# Side-chain fit at a helical patch of a bacterial antitoxin

A methionine, with its flexible, sulfur-bearing side chain, stood out on the mostly helical patch addressed by this 78-residue minibinder. It shared the site with leucine, isoleucine and phenylalanine, along with polar and charged residues. The target was the antitoxin Xre/MbcA/ParS-like toxin-binding domain-containing protein from Oscillospiraceae. All structures and binding changes described here were computed, and none was measured.

Target sequence: MKKSEFKAKVYELFDTDIEGMTHEEKVQYIEKLVFDYQRDRDDLREKPNSGKPWKDAELMLILNDASTVANCVKFAKIFGRGYGSIEQIYRWASTPQKSIKGRRETDAFIEQIKRIAKELGRRA

Starting binder sequence: LSRRNFASLREEVDFRVDEAARAGERGGDRARQRALVPVVQVVYSYASNETLAELAELLEAGNLDRLSRYLREVARSQ

In silico complex, binder last:
């Protein structure tokens, strides 16, 4: 299918009324779907830095932002990593140390995340 | 002295890079580094992923003068 044909089909679909939505609400929903699609198809994307250690600056940029699907998609692309890896960084940053049990209590990656998250706080 | 309504990306980046430099004068290089993080984020929608990765590398290296110059260059190329 040519790009112009694809665009025409997409616009026909976008022009469909969604029950209980204003135009502005539909546009926001479409934007959400685009990010959800990228999350759900993350395995189709090349990840050249998968498995490499994380740099402090990468974590600073990630953790200085909100844990949204859009941000996970964005940082996964910028850093050449999987969507799930970004989501996991946010999850560890928000997990209280008391809740981290077993081998994870002394995990160097989790310690790195906690250190950077603390530094980005008001008193860090 | 916050300028929330910038006329251009260039003006915003110039202001925020200078703001980060002032933070460094008060709190040292680490304070400047932290203040530059949101400036990198300002250019997210304007720069390629490769350019953003390069900015992150400069941030990691702590070459804050070069990072600041590159941020201004990115803003001016838009």
């Amino acid at each position: 299918m040519k790009k112009s044909e694809f665009k025409a089909k997409v616009y026909e679909l976008f022009d469909t009324d969604i029950e209980g939505m204003t135009h502005e609400e539909k546009v926001q929903y479409i934007e959400k779907l685009v990010f959800d699609y990228q999350r759900d198809r993350d395995d189709l994307r090349e990840k050249p830095n998968s498995g490499k250690p994380w740099k402090d600056a990468e974590l600073m940029l990630i953790l200085n932002d909100a844990s949204t699907v859009a941000n996970c998609v964005k940082f996964a692309k910028i850093f050449g990593r999987g969507y799930g890896s970004i989501e996991q960084i946010y999850r560890w940053a928000s997990t209280p140390q008391k809740s981290i049990k077993g081998r994870r209590e002394t995990d160097a990656f989790i310690e790195q995340i906690k250190r950077i998250a603390k530094e980005l706080g008001r008193r860090a | 002295l916050s300028r929330r309504n910038f006329a251009s990306l260039r003006e915003e980046v110039d202001f925020r890079v200078d703001e980060a430099a002032r933070a460094g004068e008060r709190g040292g290089d680490r304070a400047r580094q932290r203040a530059l993080v949101p400036v990198v984020q300002v250019v997210y929608s304007y720069a390629s992923n490769e350019t953003l990765a390069e900015l992150a590398e400069l941030l990691e290296a702590g070459n804050l003068d070069r990072l600041s110059r590159y941020l201004r260059e990115v803003a001016r190329s838009q």

The binder met the target with its second and third helices. Each mutant was made from, and compared with, the best design up to that point, called the reference. All substitutions were in the binder.

## 1. L52V

The L52V mutant was predicted to bind far more tightly than the starting design and became the reference. In binder helix 3, both the old leucine and the new valine rested against target I78, so the contacts alone did not explain the gain. Valine is shorter while still hydrophobic, and it may have let the helix settle more comfortably against the target.

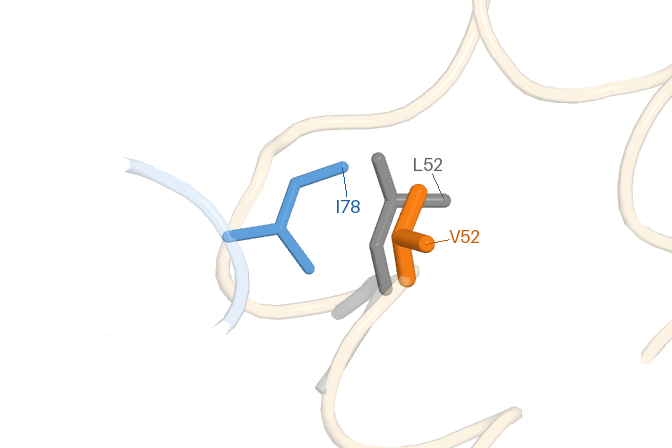
L52V beside target I78, with the old side chain in gray, the new one in orange and the target residue in blue. Throughout, dashed lines are the polar contacts of just the one model drawn; a bond that most other predictions lack is treated as absent in the text.

## 2. Q41R and V52E

Combining Q41R with V52E gave a far poorer predicted binder. In the reference, binder Q41 in helix 2 had hydrogen-bonded to target N64, and binder V52 had lain against target I78. The mutant could not be placed reliably on the target. A carboxylate beside isoleucine was plausibly costly, but its effect could not be separated from that of the arginine.

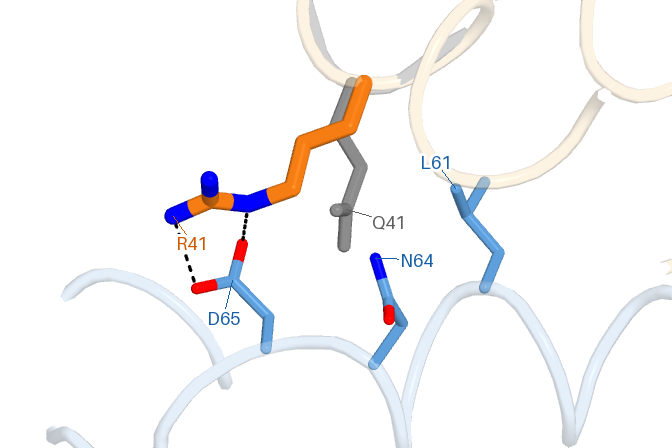
Q41R with target L61, N64 and D65.

## 3. Q33D

With Q33D, the binder was predicted to bind much more weakly. The glutamine in helix 2 had leaned on target M60, whereas the mutant had no dependable bound structure. Aspartate is shorter, charged and less favorable in a helix, so it was probably a poor cover for the methionine.

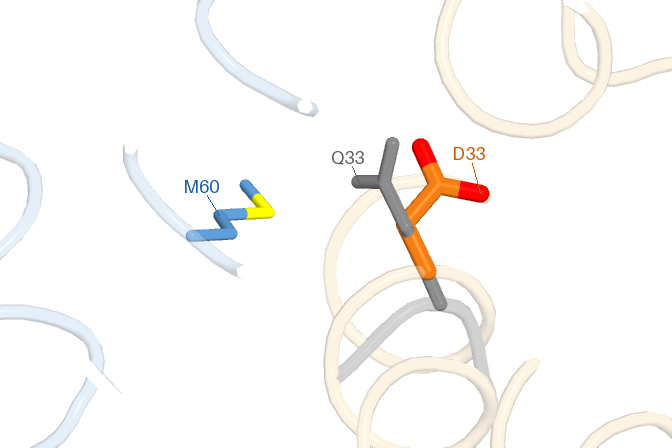
Q33D next to target M60.

## 4. A56Y

A56Y made a much poorer predicted binder. The alanine in binder helix 3 had set its methyl group against target F79, and with tyrosine the arrangement of the complex became uncertain. Aromatic rings can pair well, but a gap that suited alanine probably left no room for a ring.

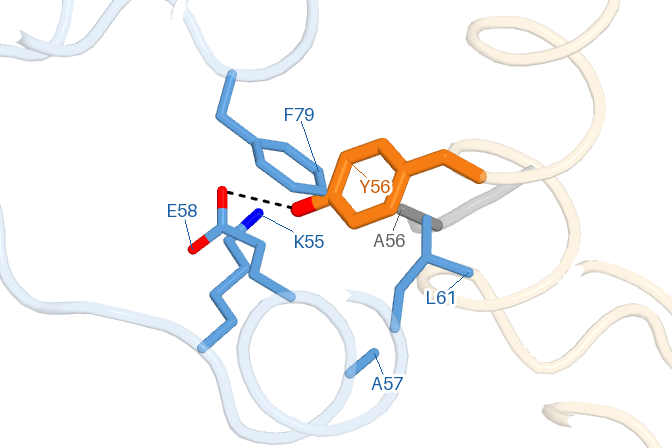
A56Y among target K55, A57, E58, L61 and F79.

## 5. L59F

The L59F mutant was predicted to bind far more weakly. Binder L59 in helix 3 had fitted against target A57 and L61, and no convincing binding mode emerged for its replacement. Since both side chains are hydrophobic, the likelier difficulty was the shape of the broad, rigid ring.

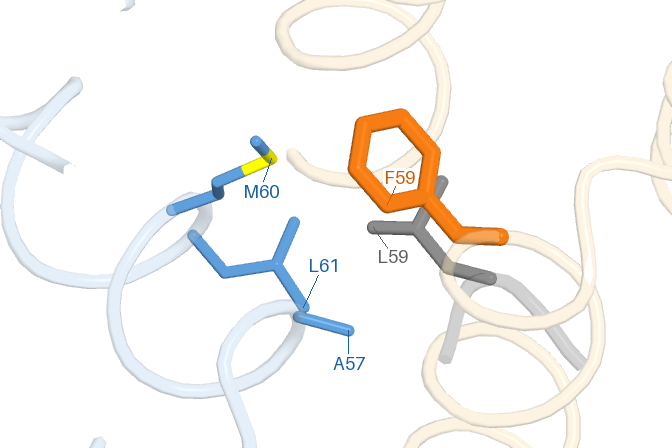
L59F facing target A57, M60 and L61.

## 6. Q41Y

Q41Y yielded a far poorer predicted binder. Binder Q41 had offered a hydrogen bond to target N64, but the mutant complex was too uncertain for new contacts to be assigned. Tyrosine may have been too large for the position, an interpretation also compatible with the earlier mutant containing Q41R.

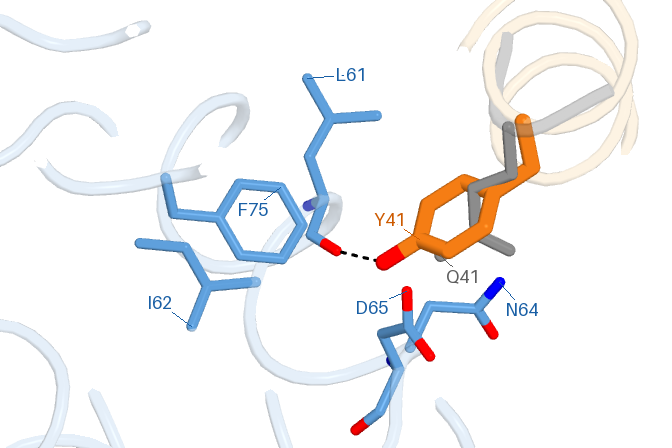
Q41Y surrounded by target L61, I62, N64, D65 and F75.

## 7. V37L and Y44N

Carrying V37L and Y44N, both in helix 2, the binder was predicted to bind much more weakly. Binder V37 had nestled among target M60, L61 and N64; leucine kept the packing with M60 and made a backbone hydrogen bond to N64. Binder Y44 had covered target K74 and F75, whereas asparagine offered just a backbone hydrogen bond to K74. Binder E60 also lost its bond to the backbone of target D56. The new polar contacts apparently did not repay the lost packing, though neither substitution could be blamed alone.

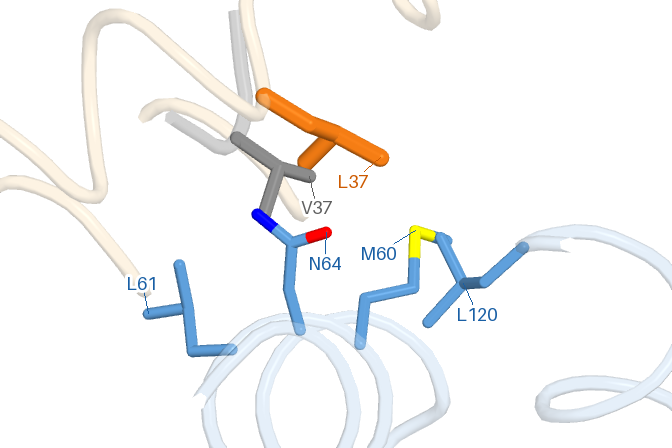
V37L with target M60, L61, N64 and L120.

## 8. V40Y

The V40Y mutant was a much poorer predicted binder. Tyrosine in helix 2 still lay against target L61, as valine had, but binder A56 in helix 3 parted from target F79. This suggested that the larger side chain acted as a wedge, keeping its own contact while disturbing the fit of the neighboring helix.

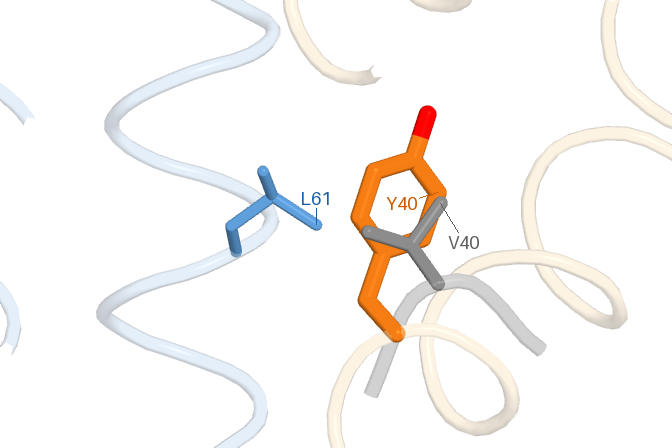
V40Y against target L61.

## 9. N49Y and A53N

Together, N49Y and A53N produced a poorer predicted binder. In helix 3, binder N49 had touched target I78, and tyrosine extended that packing to K77. Binder A53 had only grazed target I78, while asparagine brushed both I78 and F79. Meanwhile, binder Y44 lost its contact with target K74. The added bulk may have shifted the interface, but the share of each substitution was unresolved.

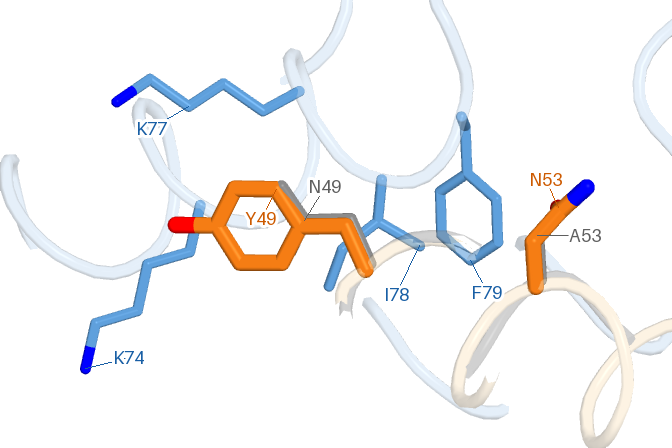
N49Y and A53N near target K74, K77, I78 and F79.

## 10. E60K

After the charge reversal E60K, the binder was predicted to bind far more weakly. Binder E60 in helix 3 had rested on target K55 and hydrogen-bonded to the backbone of target D56 and A57, at the start of a helix. Such helix ends expose amide NH groups that welcome a carboxylate. Lysine cannot accept those bonds and may also have been repelled by target K55, which would explain why no reliable complex emerged.

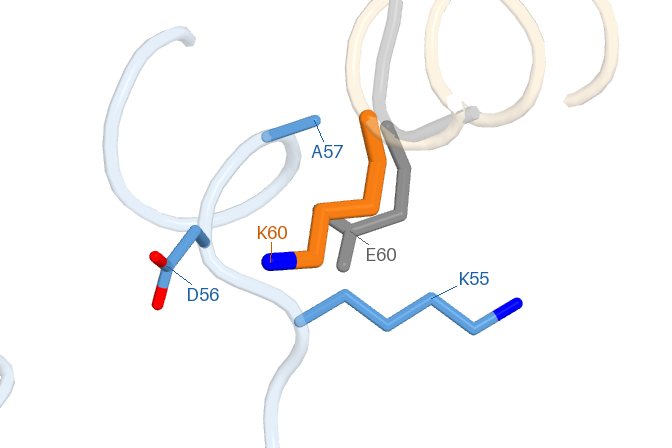
E60K laid onto the pose of the reference, with target K55, D56 and A57.

## 11. R30M

R30M left the design a poorer predicted binder. The arginine in binder helix 2 had formed a salt bridge with target E119, while methionine found no lasting partner. Because methionine retains much of arginine's length, the positive charge was probably what had made this position useful.

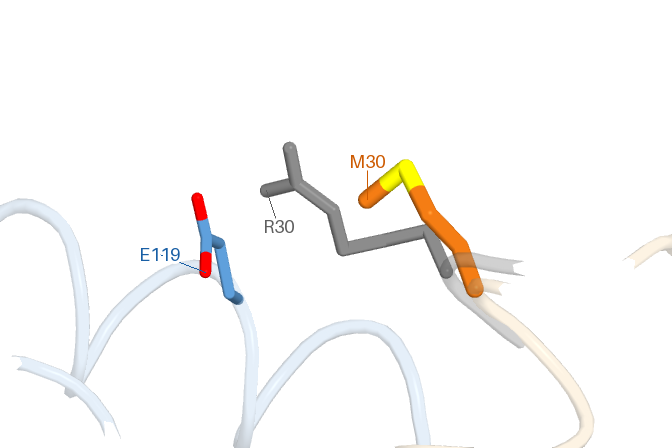
R30M and target E119.

## 12. Q41L and S45R

The mutant bearing Q41L and S45R was predicted to bind more tightly and became the reference, with L52V retained. At binder position 41, a hydrogen bond to target N64 gave way to leucine packing against L61, N64 and F75. One turn along helix 2, where serine had made no persistent contact, arginine formed a salt bridge with target D65. Binder Y44 also gained a hydrogen bond to target N71 and packing against I78.

Leucine plausibly filled a hydrophobic space too small for tyrosine, while arginine reached a charge beyond the range of serine. Neither substitution was tested alone, so the gain belonged to the pair.

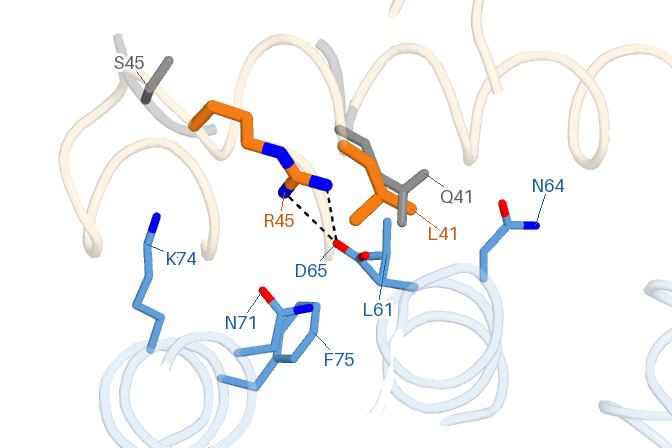
Q41L and S45R with target L61, N64, D65, N71, K74 and F75.

## 13. A23R and Y44R

With A23R and Y44R, predicted binding was essentially unchanged. Binder position 23, in helix 1, had no stable target contact in either form. Binder R44 preserved the tyrosine's hydrogen bond to target N71 and its packing against F75 and I78, though not K74. It also formed a salt bridge with target D65, which binder R45 gave up. The bridge thus seemed merely to have changed hands, and the reference was kept.

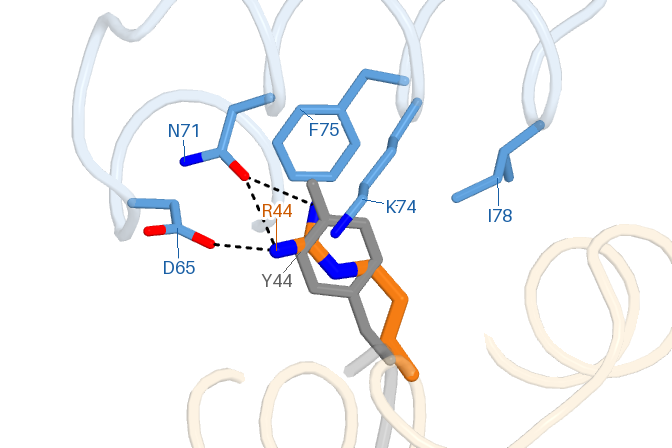
Y44R among target D65, N71, K74, F75 and I78.

## 14. V40S and E60S

The pairing of V40S and E60S gave a far poorer predicted binder. Binder V40 had covered target L61, and binder E60 had lain against target K55 and A57 while bonding to the A57 backbone. The mutant had no well-defined position on the target. Small, polar serine probably replaced neither the valine's hydrophobic surface nor the glutamate's reach and charge, although either loss might have dominated.

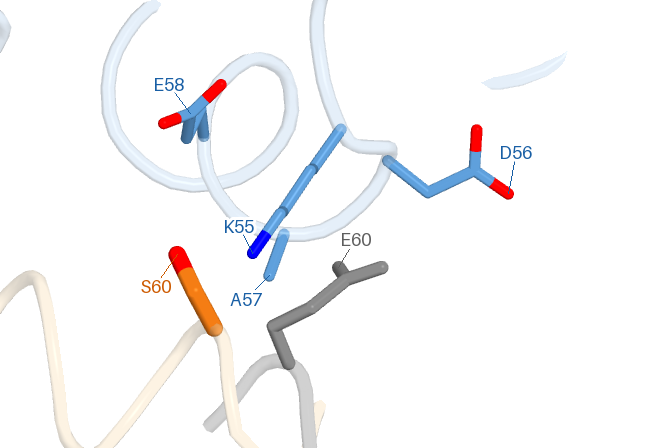
E60S beside target K55, D56, A57 and E58.

## 15. R45E and E60K

The double reversal R45E and E60K was predicted to bind much more weakly. It put an acid where binder R45 had paired with target D65, and a base where binder E60 had bonded to the backbone of target A57. No trustworthy complex resulted. E60K alone had been very damaging in an earlier reference, so this mutant said little about R45E itself.

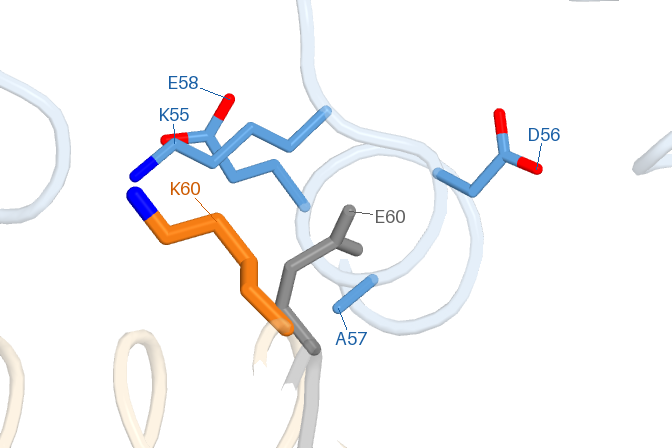
E60K superimposed on the pose of the reference, with target K55, D56, A57 and E58.

## 16. R34H

The R34H mutant was predicted to bind about as tightly as the reference and was not carried forward. Arginine in binder helix 2 had rested against target E119. Histidine kept that contact, added a hydrogen bond to it and reached target M60. The extra contacts brought no evident benefit, perhaps because they were offset by the loss of a full positive charge near the glutamate.

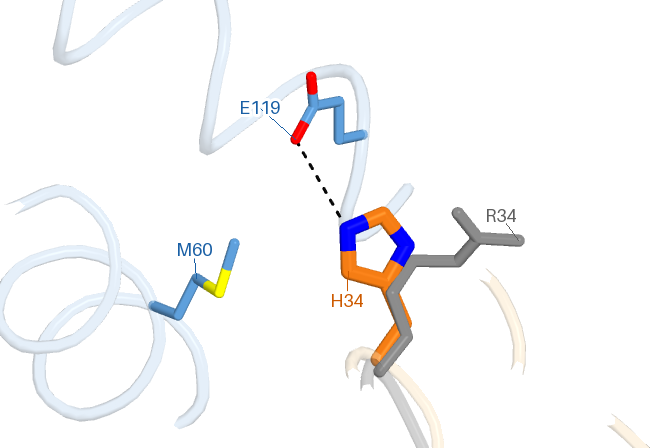
R34H with target M60 and E119.

## 17. R30H and N49D

R30H combined with N49D made a much poorer predicted binder. Histidine at binder position 30 lost the salt bridge to target E119 and gained no steady replacement, while binder D49 touched target I78 as asparagine had. Binder Y44 acquired a hydrogen bond to target D65, but binder V37, L41 and Y44 lost their packing with target L61, F75 and K74, respectively. The missing bridge echoed R30M and probably contributed, though the wider loosening could not be assigned to either substitution.

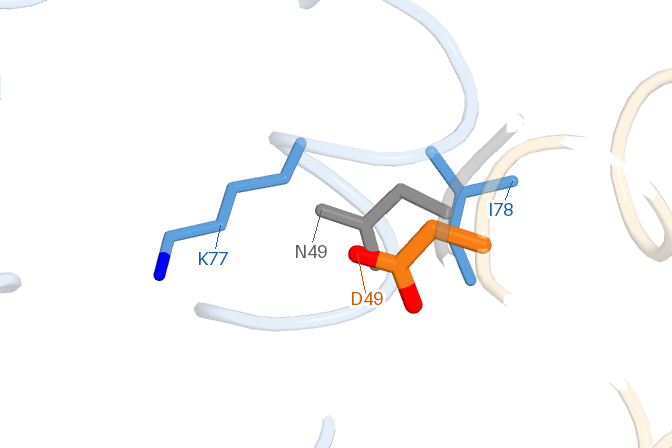
N49D near target K77 and I78.

## 18. L1K and V52F

With L1K and V52F, the design was predicted to bind far more weakly. Binder residue 1, in a loop, had no settled target contact before or after. Binder F52 spread beyond the valine's partner, target I78, to L61, F75 and F79. At the same time, binder Y44 left target F75, binder A56 left target F79, and binder R45 lost its bridge to target D65. The ring probably displaced its neighbors, in keeping with the earlier preference for valine over leucine, although V52F was not tested alone.

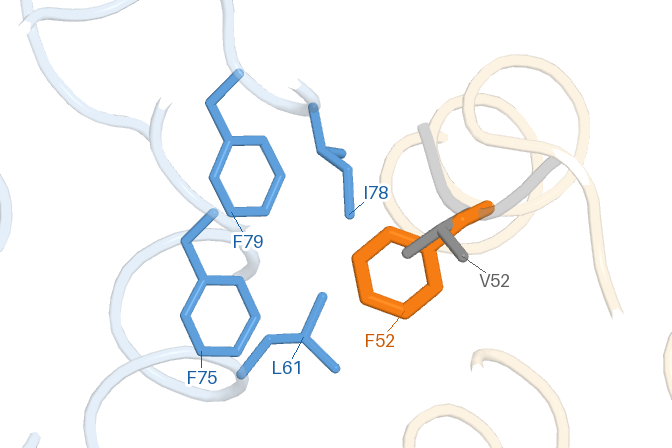
V52F among target L61, F75, I78 and F79.

## 19. A53L

A53L resulted in a far poorer predicted binder. The alanine in helix 3 had scarcely reached target I78, whereas leucine pressed against target F79. Binder A56 lost its own contact with that ring, and the salt bridge between binder R45 and target D65 disappeared. The light contact of alanine apparently had not signaled a cavity to fill, and leucine may have pried the surfaces apart.

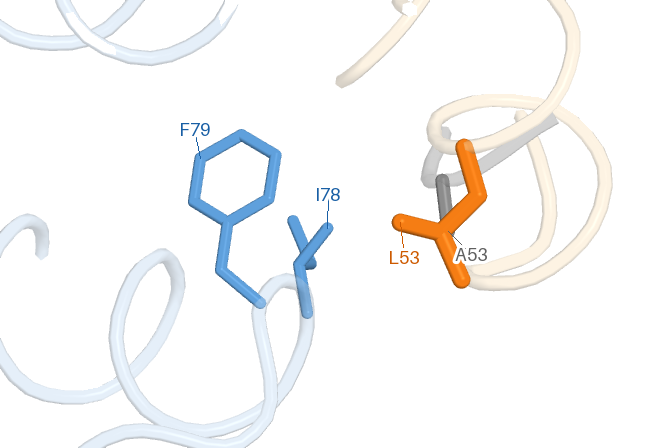
A53L beside target I78 and F79.

## The final design and the preferences of the site

The best design was mutant 12, which carried Q41L, S45R and L52V. It was predicted to bind far more tightly than the starting design, and its interface was modelled with confidence.

Final binder sequence: LSRRNFASLREEVDFRVDEAARAGERGGDRARQRALVPVVLVVYRYASNETVAELAELLEAGNLDRLSRYLREVARSQ

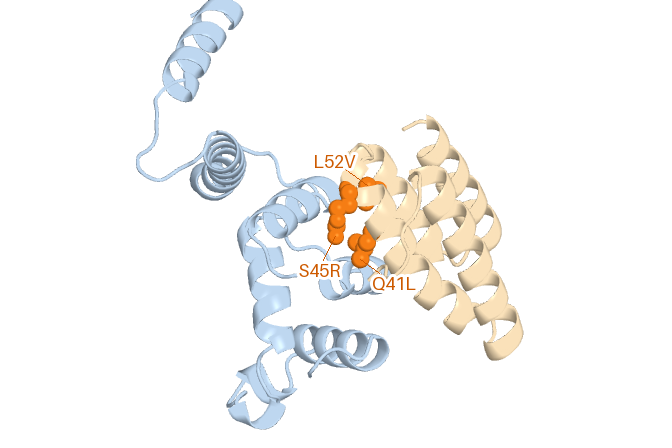
The whole final complex, with the target in pale blue, the binder in pale orange and the side chains that differ from the start as orange spheres.

The predictions favored a closely fitted hydrophobic center. From binder helix 2, V37, V40 and L41 together covered target M60, L61, N64 and F75. From helix 3, binder N49 and V52 met target I78, binder A56 met target F79, and binder L59 met target A57 and L61. Binder position 44 suited a long side chain able both to pack and to hydrogen-bond to target N71, either tyrosine or, apparently, arginine.

Around that center, the predictions favored complementary charges: arginine at binder positions 30 and 45 for target E119 and D65, and glutamate at position 60 for the start of the target helix at A57. The support for binder L41 and R45 came jointly, and position 34 accepted arginine or histidine.

They disfavored aspartate at binder position 33, loss of the charge at 30 and its reversal at 60. Above all, they disfavored added bulk in the center: mutants with aromatic rings at binder positions 40, 41, 52, 56 or 59, or leucine at 53, were all far poorer predicted binders than those with compact aliphatic side chains there.